Engineer: A phenylalanine on a loop marks one end of the site on our target, a DUF4352 domain-containing protein from Actinomycetes. The binder is an 80-residue minibinder.

Target sequence: MGDVVKDGKFAFKVTKVEKGLSQVGEGFTVSKAQGQYVLIHLTVKNIGDEAQMFTDSAQKLIDIKGRQFDADSGAAALGLSGSNAFLNNINPGNSVKGILLFDVPKNLTLKAVELHDSVFSGGVTVSLDR

Starting binder: NSEEENDPTTPAGRRKRRQFRRLERKVIMRIYQLIWNIKILIEKIKKGSGKEALIYAIMIIHNIFLIILLTTKIIEALLN

Co-folded model of the target and the binder:
């Protein structure tokens, strides 16, 4: 974490992990977690030659038991302003900072986040240990 | 309460209107994304790029679900 990793046309850097949130959003845009919300702050840089959209729903959170969790794109779209950074294409050479949202069990231990250029890419794993 | 939230002259009413405008902008931006993704899908189909076409089809479906979600919340806010 804190290191630059690459998958396909994107370079990623995980900058912060927040855990233990029970809800996101305000007023009528509130979403409550079934377990807890985990926020993954990252920088996404387009290292390719064409503008490309980063898709938060392709990203996975992994616990120490090997369970995989998909991003909660619905709750993020509704109430998480940090997810708005991914609404626009990223031009070649540009970077954006944004937040991924995951709804996971309260008693889990995080192992890693698997970051993908697309739903079909092999992805790259970033350790969240420590 | 819902009466204060529906009165645009109260602090609660102003917050609700700001949130409504923010969601409306998100819907508009997602509609632009949808149009752009459809244009790219058509290009990938014409080129015979089946895997890339599938990627954009999945993104279109996902974006449609999010538009429905946001629009539903906007309607709920208008009815309250």
């Amino acid at each position: 974490m804190g290191d630059v990793v690459k998958d396909g046309k994107f370079a990623f850097k995980v900058t912060k992990v927040e855990k233990g949130l029970s809800q996101v959003g305000e007023g009528f845009t509130v979403s409550k977690a079934q377990g807890q919300y985990v926020l993954i702050h990252l920088t996404v840089k387009n290292i390719g030659d064409e503008a490309q959209m980063f898709t938060d729903s392709a990203q996975k959170l992994i616990d120490i038991k090997g369970r995989q969790f998909d991003a909660d794109s619905g709750a993020a779209a509704l109430g998480l302003s940090g997810s708005n950074a991914f609404l626009n294409n990223i031009n070649p050479g540009n970077s954006v900072k944004g937040i991924l949202l995951f709804d996971v069990p309260k008693n889990l231990t995080l192992k890693a986040v698997e970051l993908h250029d697309s739903v079909f890419s092999g992805g790259v794993t970033v350790s969240l240990d420590r | 309460n819902s009466e204060e939230e529906n009165d645009p002259t109260t602090p609660a009413g102003r917050r609700k209107r700001r949130q409504f405008r923010r969601l409306e902008r998100k819907v508009i931006m997602r509609i632009y994304q949808l149009i752009w993704n459809i244009k790219i899908l058509i290009e990938k189909i014409k080129k015979g790029s089946g895997k890339e076409a599938l990627i954009y089809a999945i993104m279109i479906i996902h974006n449609i679900f999010l538009i429905i979600l946001l629009t539903t919340k906007i309607i709920e806010a208008l009815l309250n």

How do they fit together?

Analyst: That phenylalanine is the target's F28, and binder residues K16, Q19, L23 and A77 gather around it. The binder's second helix continues past target L87 and N89, while its third lies against target L78, M53 and F120. All structures and effects on binding here are computed, reflecting how a prediction judges the interface, and none is measured.

Engineer: Call the best design so far the template. What does F20Y, in the second helix, do to it?

Analyst: The candidate ranks about the same, so the template stays. Binder F20 only grazes target F28. Tyrosine adds a hydroxyl to the ring, but its placement is too uncertain to interpret.

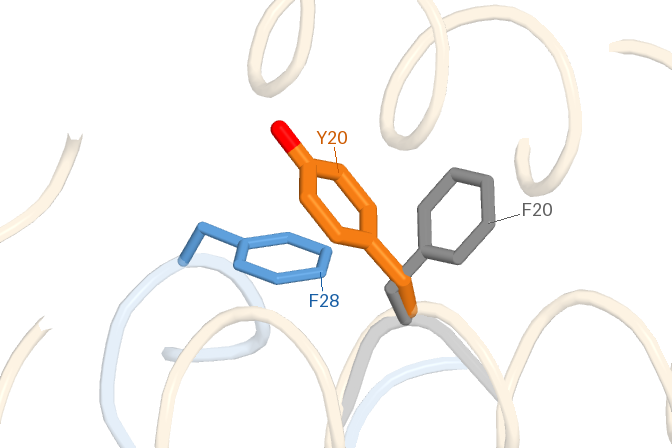
F20Y is shown beside target F28, with the old side chain gray, the new one orange and the target's residues blue. Here and below, any dashes link polar atoms that lie close in one sampled model; some don't hold up in repeat predictions, and the text doesn't count them.

Engineer: What about M59A+K73Q, in the third helix?

Analyst: It ranks lower and is dropped. In the template, M59 rests on target M53 and K73 on target L78. Shortening both side chains may remove useful packing, but neither replacement has a reliable modelled position, and their effects can't be separated.

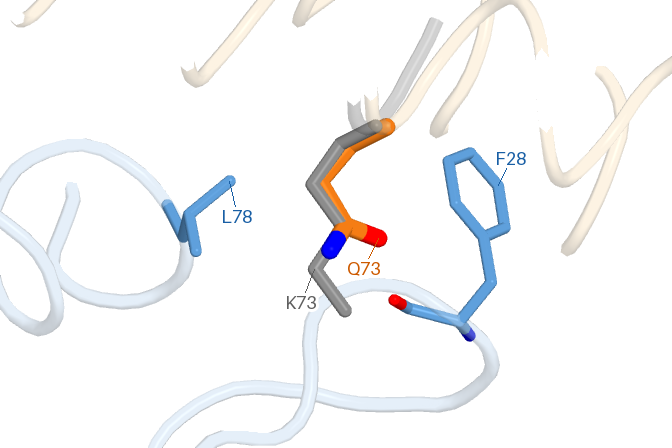
K73Q is shown with target F28 and L78.

Engineer: And Q19L+M59N, with a substitution on each of those helices?

Analyst: This pair ranks higher and becomes the template. Binder Q19 touches target F28 and hydrogen-bonds to the backbone of target E26. Leucine gives up that bond and packs against both residues. At binder position 59, asparagine keeps the contact with target M53 and adds a hydrogen bond to target T55, whose hydroxyl is a natural partner for an amide. Binder R22 also gains a salt bridge to target E26. This candidate alone can't divide the credit between the substitutions.

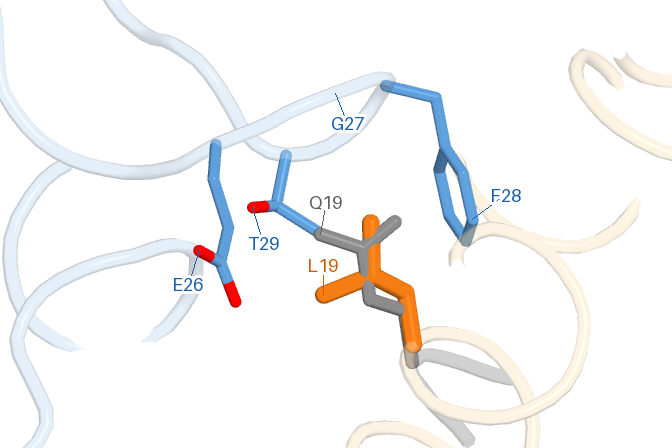
Q19L is shown with target E26, G27, F28 and T29.

Engineer: How does K51L fare, in the third helix?

Analyst: The ranking is essentially unchanged, and K51 stays. The lysine just brushes target F120, whereas leucine settles against it, and binder Q33 picks up a hydrogen bond to target N89. Leucine on an aromatic ring is reasonable chemistry, but the added contacts bring no clear predicted benefit.

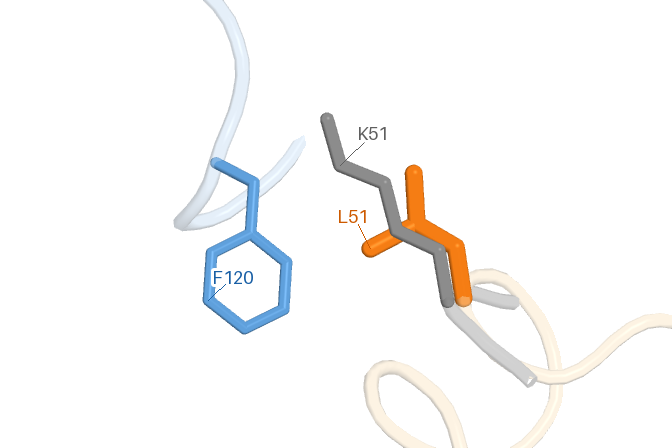
K51L is shown with target F120.

Engineer: What happens with R30L, in the second helix?

Analyst: It ranks far higher and is carried forward. Both arginine and leucine lie against target L87, so the partner is the same while the chemistry differs. Leucine probably suits that nonpolar side chain because it covers it without bringing along a charge that needs water. The binder gains contacts elsewhere too: L19 reaches target T29, K26 leans on target L87, and Q33 hydrogen-bonds to the backbone of target F86.

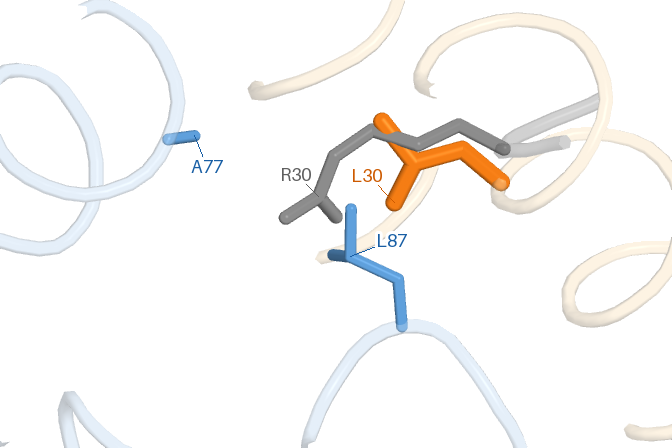
R30L is shown with target A77 and L87.

Engineer: Where does F20N+L69N land?

Analyst: Far lower than the template, so neither is kept. Binder F20 now sits against target F28, and asparagine still touches that ring. In the third helix, L69 covers target G74, while N69 finds no lasting partner. Binder L19 also loses target T29, and Q33 loses target F86 and L87. Trading nonpolar side chains for small polar ones plausibly loosens the fit, though either substitution could account for most of the drop.

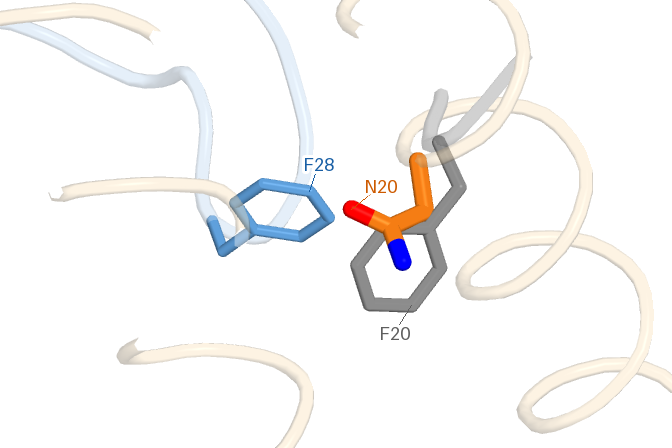
F20N is shown with target F28.

Engineer: And F65K, in the third helix?

Analyst: That ranks about level, and the template keeps F65. The phenylalanine only skims target G74, and lysine makes no consistent contact. This position seems to contribute little to the interface, which would explain why it tolerates such a different side chain.

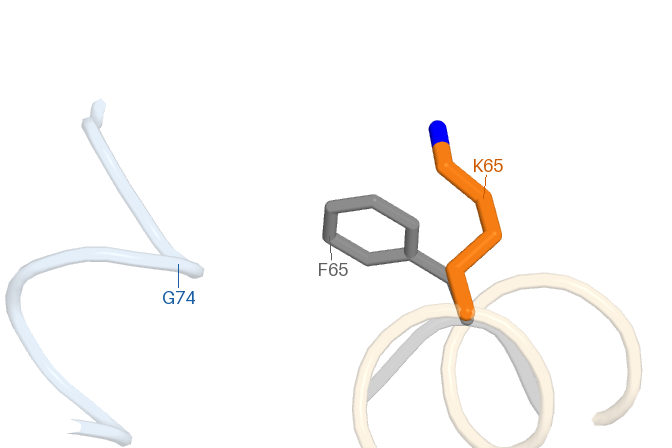
F65K is shown with target G74.

Engineer: What does K73F do, further along that helix?

Analyst: It ranks lower, so K73 remains. Lysine and phenylalanine both rest on target L78, and the contacts don't explain the difference. A flexible chain may fit there more easily than a rigid ring. A nonpolar partner is evidently no guarantee that a more hydrophobic residue will help.

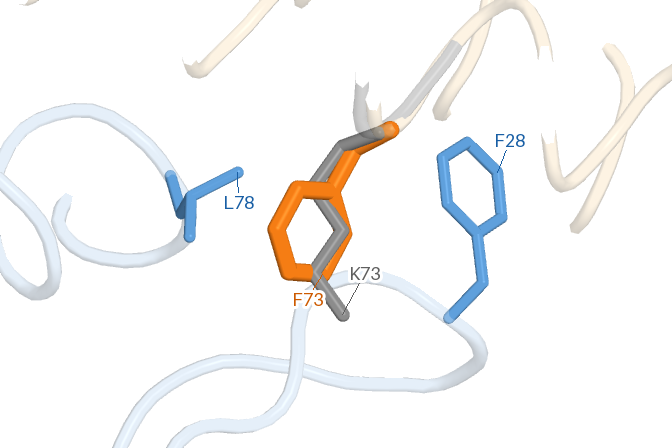
K73F is shown with target F28 and L78.

Engineer: How about E52Y, near the start of the third helix?

Analyst: The candidate ranks lower and is set aside. Neither glutamate nor tyrosine holds a contact with the target, so the interface offers no explanation. An effect on the binder's own helix or surface charge is possible, but that is conjecture.

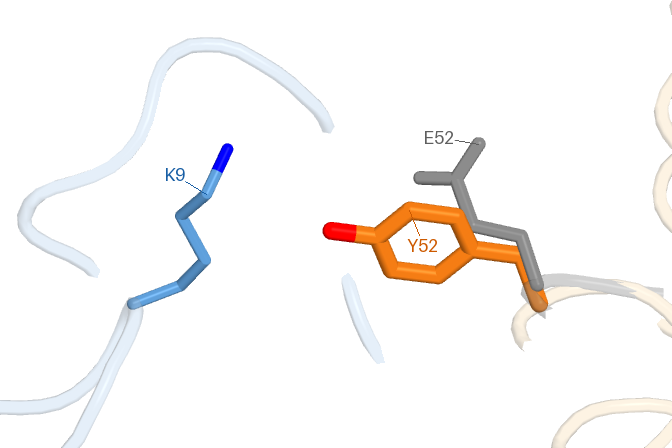
E52Y is shown with target K9.

Engineer: What comes of N59W?

Analyst: A lower rank, leaving N59 in place. Tryptophan keeps the packing with target M53 and the hydrogen bond to T55, and it also reaches target Q52. However, binder Q33 loses its hold on target F86 and L87, and binder H62 comes off target M53. The large ring may be making its own contacts at its neighbours' expense.

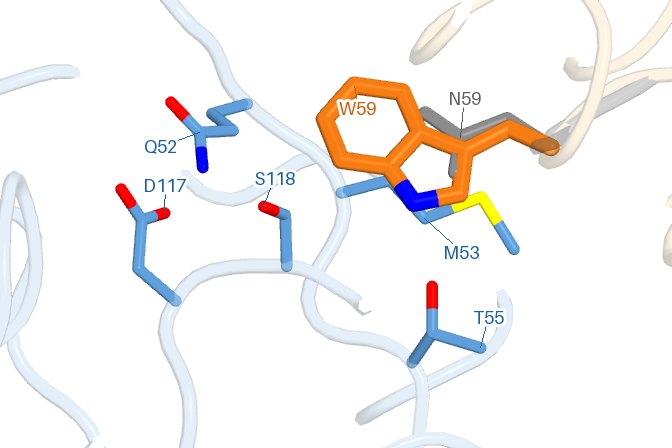
N59W is shown with target Q52, M53, T55, D117 and S118.

Engineer: And N59Q+H62E, about a helical turn apart?

Analyst: Together they rank lower, and the template is unchanged. Glutamine still hydrogen-bonds to target T55 but lets go of M53. Binder H62 lies against target M53 and T55, while glutamate instead bonds to target S57 and S73 and comes close to the negatively charged D56. Binder K26 and K51 gain packing, but Q33 loses target F86 and L66 loses target S73. Charge repulsion and poorer coverage of target M53 are both plausible costs, and the pair doesn't distinguish them.

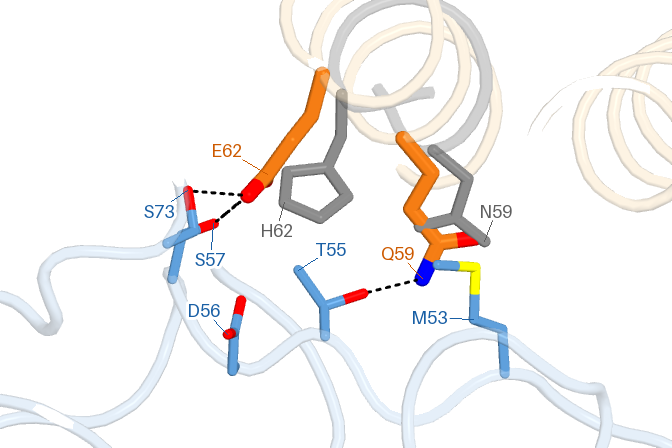
N59Q+H62E is shown with target M53, T55, D56, S57 and S73.

Engineer: How does K16L+H62S compare?

Analyst: It ranks lower too and isn't adopted. In the second helix, leucine touches target F28 just as K16 does. Serine is much smaller than histidine, and it gives up target M53 and T55 for a glancing contact with S57. Again binder Q33 loses target F86 and L66 loses target S73, although K26 gains packing against target N84. The missing histidine is a reasonable suspect, but neither candidate that replaces it does so alone.

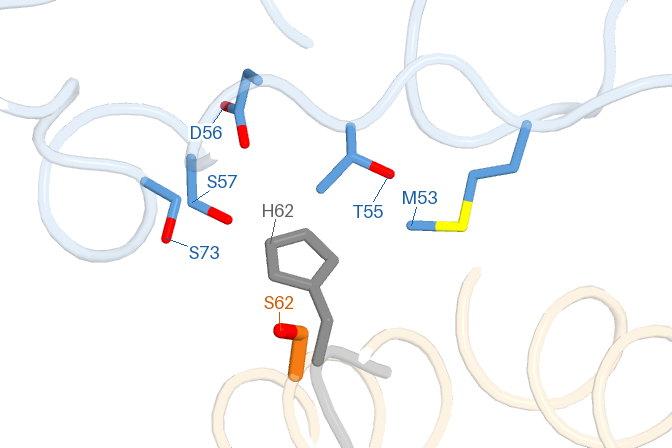
H62S is shown with target M53, T55, D56, S57 and S73.

Engineer: What about N59M, which restores the starting residue?

Analyst: Methionine ranks lower, so asparagine stays. The contact with target M53 survives, but the hydrogen bond to T55 goes. Binder H62 gains contacts with target S57 and S73, while L30 and Q33 slip off target L87 and Q33 loses its bond to target F86. This isolates position 59 and favors asparagine in the current template. Since tryptophan also bonds to T55, the advantage probably comes from combining that bond with a compact shape.

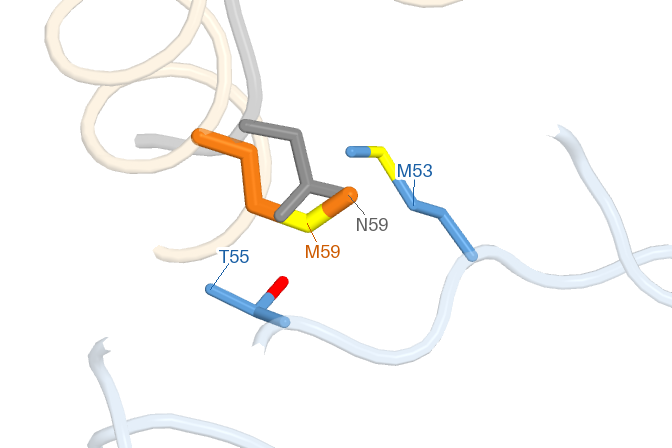
N59M is shown with target M53 and T55.

Engineer: And L19F, in the second helix?

Analyst: That ranks far lower, and L19 is retained. Leucine fits against target E26, F28 and T29, whereas phenylalanine meets E26, G27 and F28. The salt bridge from binder R18 to target E26 disappears, as does the contact between binder L66 and target S73. Both side chains are hydrophobic, so the likely problem is the ring's size and shape against this loop.

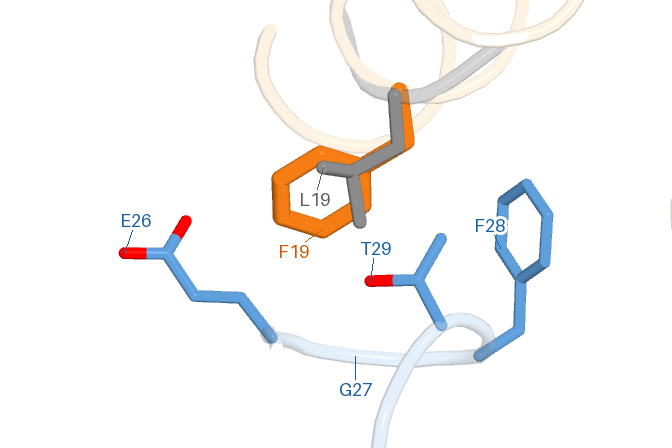
L19F is shown with target E26, G27, F28 and T29.

Engineer: What does F20I+I40K do, on the same helix?

Analyst: It ranks higher, and both substitutions enter the template. Isoleucine maintains the nonpolar contact that F20 makes with target F28. Near the helix's other end, I40 has no stable partner on the target, while lysine forms a salt bridge with target E50. That charge pairing is an appealing explanation, though a better fit at position 20 could also contribute.

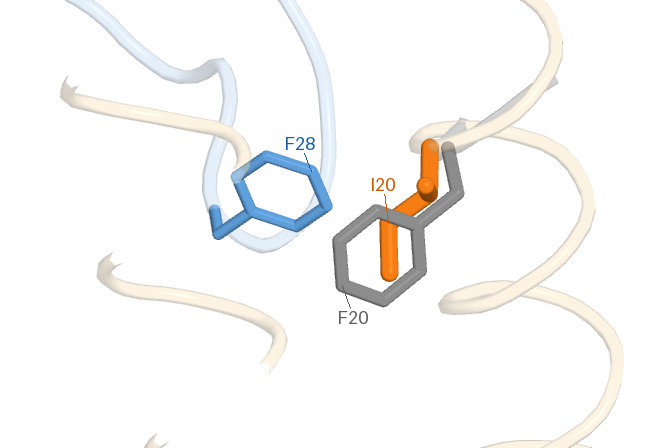
F20I is shown with target F28.

Engineer: How does L23V+L30R do?

Analyst: The pair ranks lower, so both leucines stay. Binder L23 spans target F28, T29 and L78, and the shorter valine reaches only F28. Arginine still touches target L87 but puts a charge back beside it. Other contacts shift: binder K26 gains a bond to the backbone of target L78, and Q33 moves its backbone bond from target F86 to L87. Binder K73 meets target F28 as K16 leaves it, and R18 loses its salt bridge. The earlier R30L result suggests that arginine is costly, while valine's share is unknown.

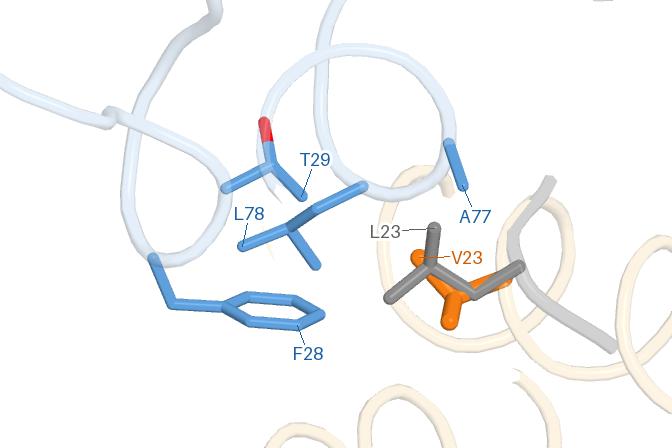
L23V is shown with target F28, T29, A77 and L78.

Engineer: And N59E?

Analyst: Glutamate ranks lower and isn't kept. It hydrogen-bonds to target T55 and packs against it, but leaves M53. Binder Q33 loses its bonds to target F86 and N89, and W36 trades target Q52 for M53. Binder K26 and K51 gain some packing. Once more a bond to T55 isn't sufficient, perhaps because the longer, charged side chain disturbs its surroundings.

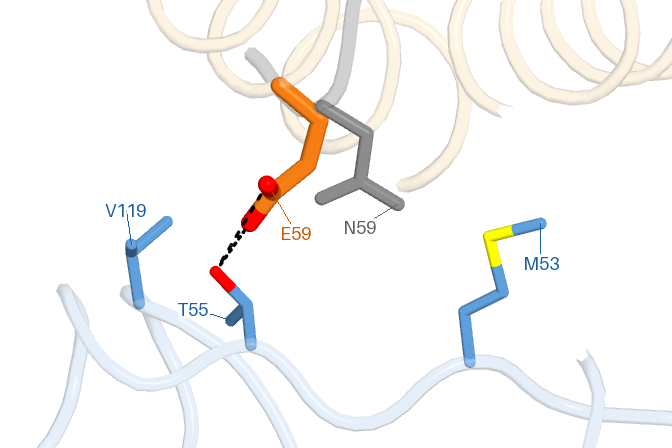
N59E is shown with target M53, T55 and V119.

Engineer: Which design is best overall?

Analyst: The one carrying Q19L+F20I+R30L+I40K+M59N. It ranks far higher than the start, and its interface is predicted with confidence.

Final binder: NSEEENDPTTPAGRRKRRLIRRLERKVIMLIYQLIWNIKKLIEKIKKGSGKEALIYAINIIHNIFLIILLTTKIIEALLN

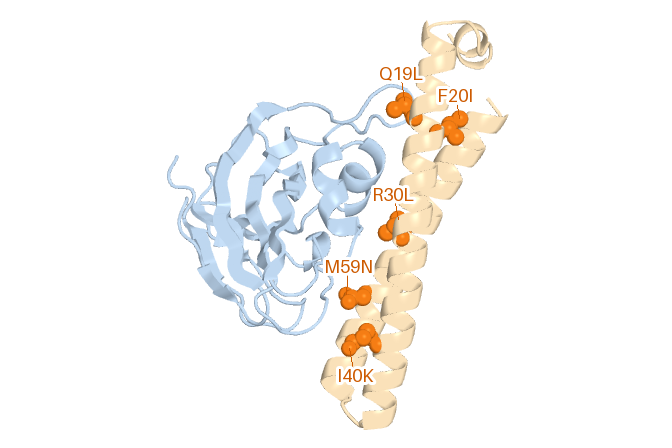
The whole final complex is shown with the target pale blue, the binder pale orange and the side chains that differ from the start as orange spheres.

Engineer: So what does this target want from a binder?

Analyst: The predictions favor well-fitted nonpolar side chains with polar partners around them. On the binder's second helix, that means L19, I20 and L23 around target F28, and M29 and L30 against target L87. Leucine at 30 is the clearest single gain. Binder R18 and R22 pair with target E26, and K40 with target E50. Between them, binder K26 and Q33 supply hydrogen bonds, and W36 covers target A51, Q52 and N89.

On the third helix, the predictions favor a compact, neutral asparagine at 59, touching target M53 and bonding to T55, with H62 alongside. Binder L54, I55 and I58 cover target F120, though no candidate varies them. Binder L66, L69, L70 and K73 line the target stretch from S73 to L78.

The substitutions to avoid, by these predictions, are phenylalanine at binder positions 19 or 73, arginine at 30, tyrosine at 52, and tryptophan, methionine or glutamate at 59. Making 20 and 69 polar, shortening 23 and replacing H62 also look unfavorable, although that evidence comes only from paired substitutions.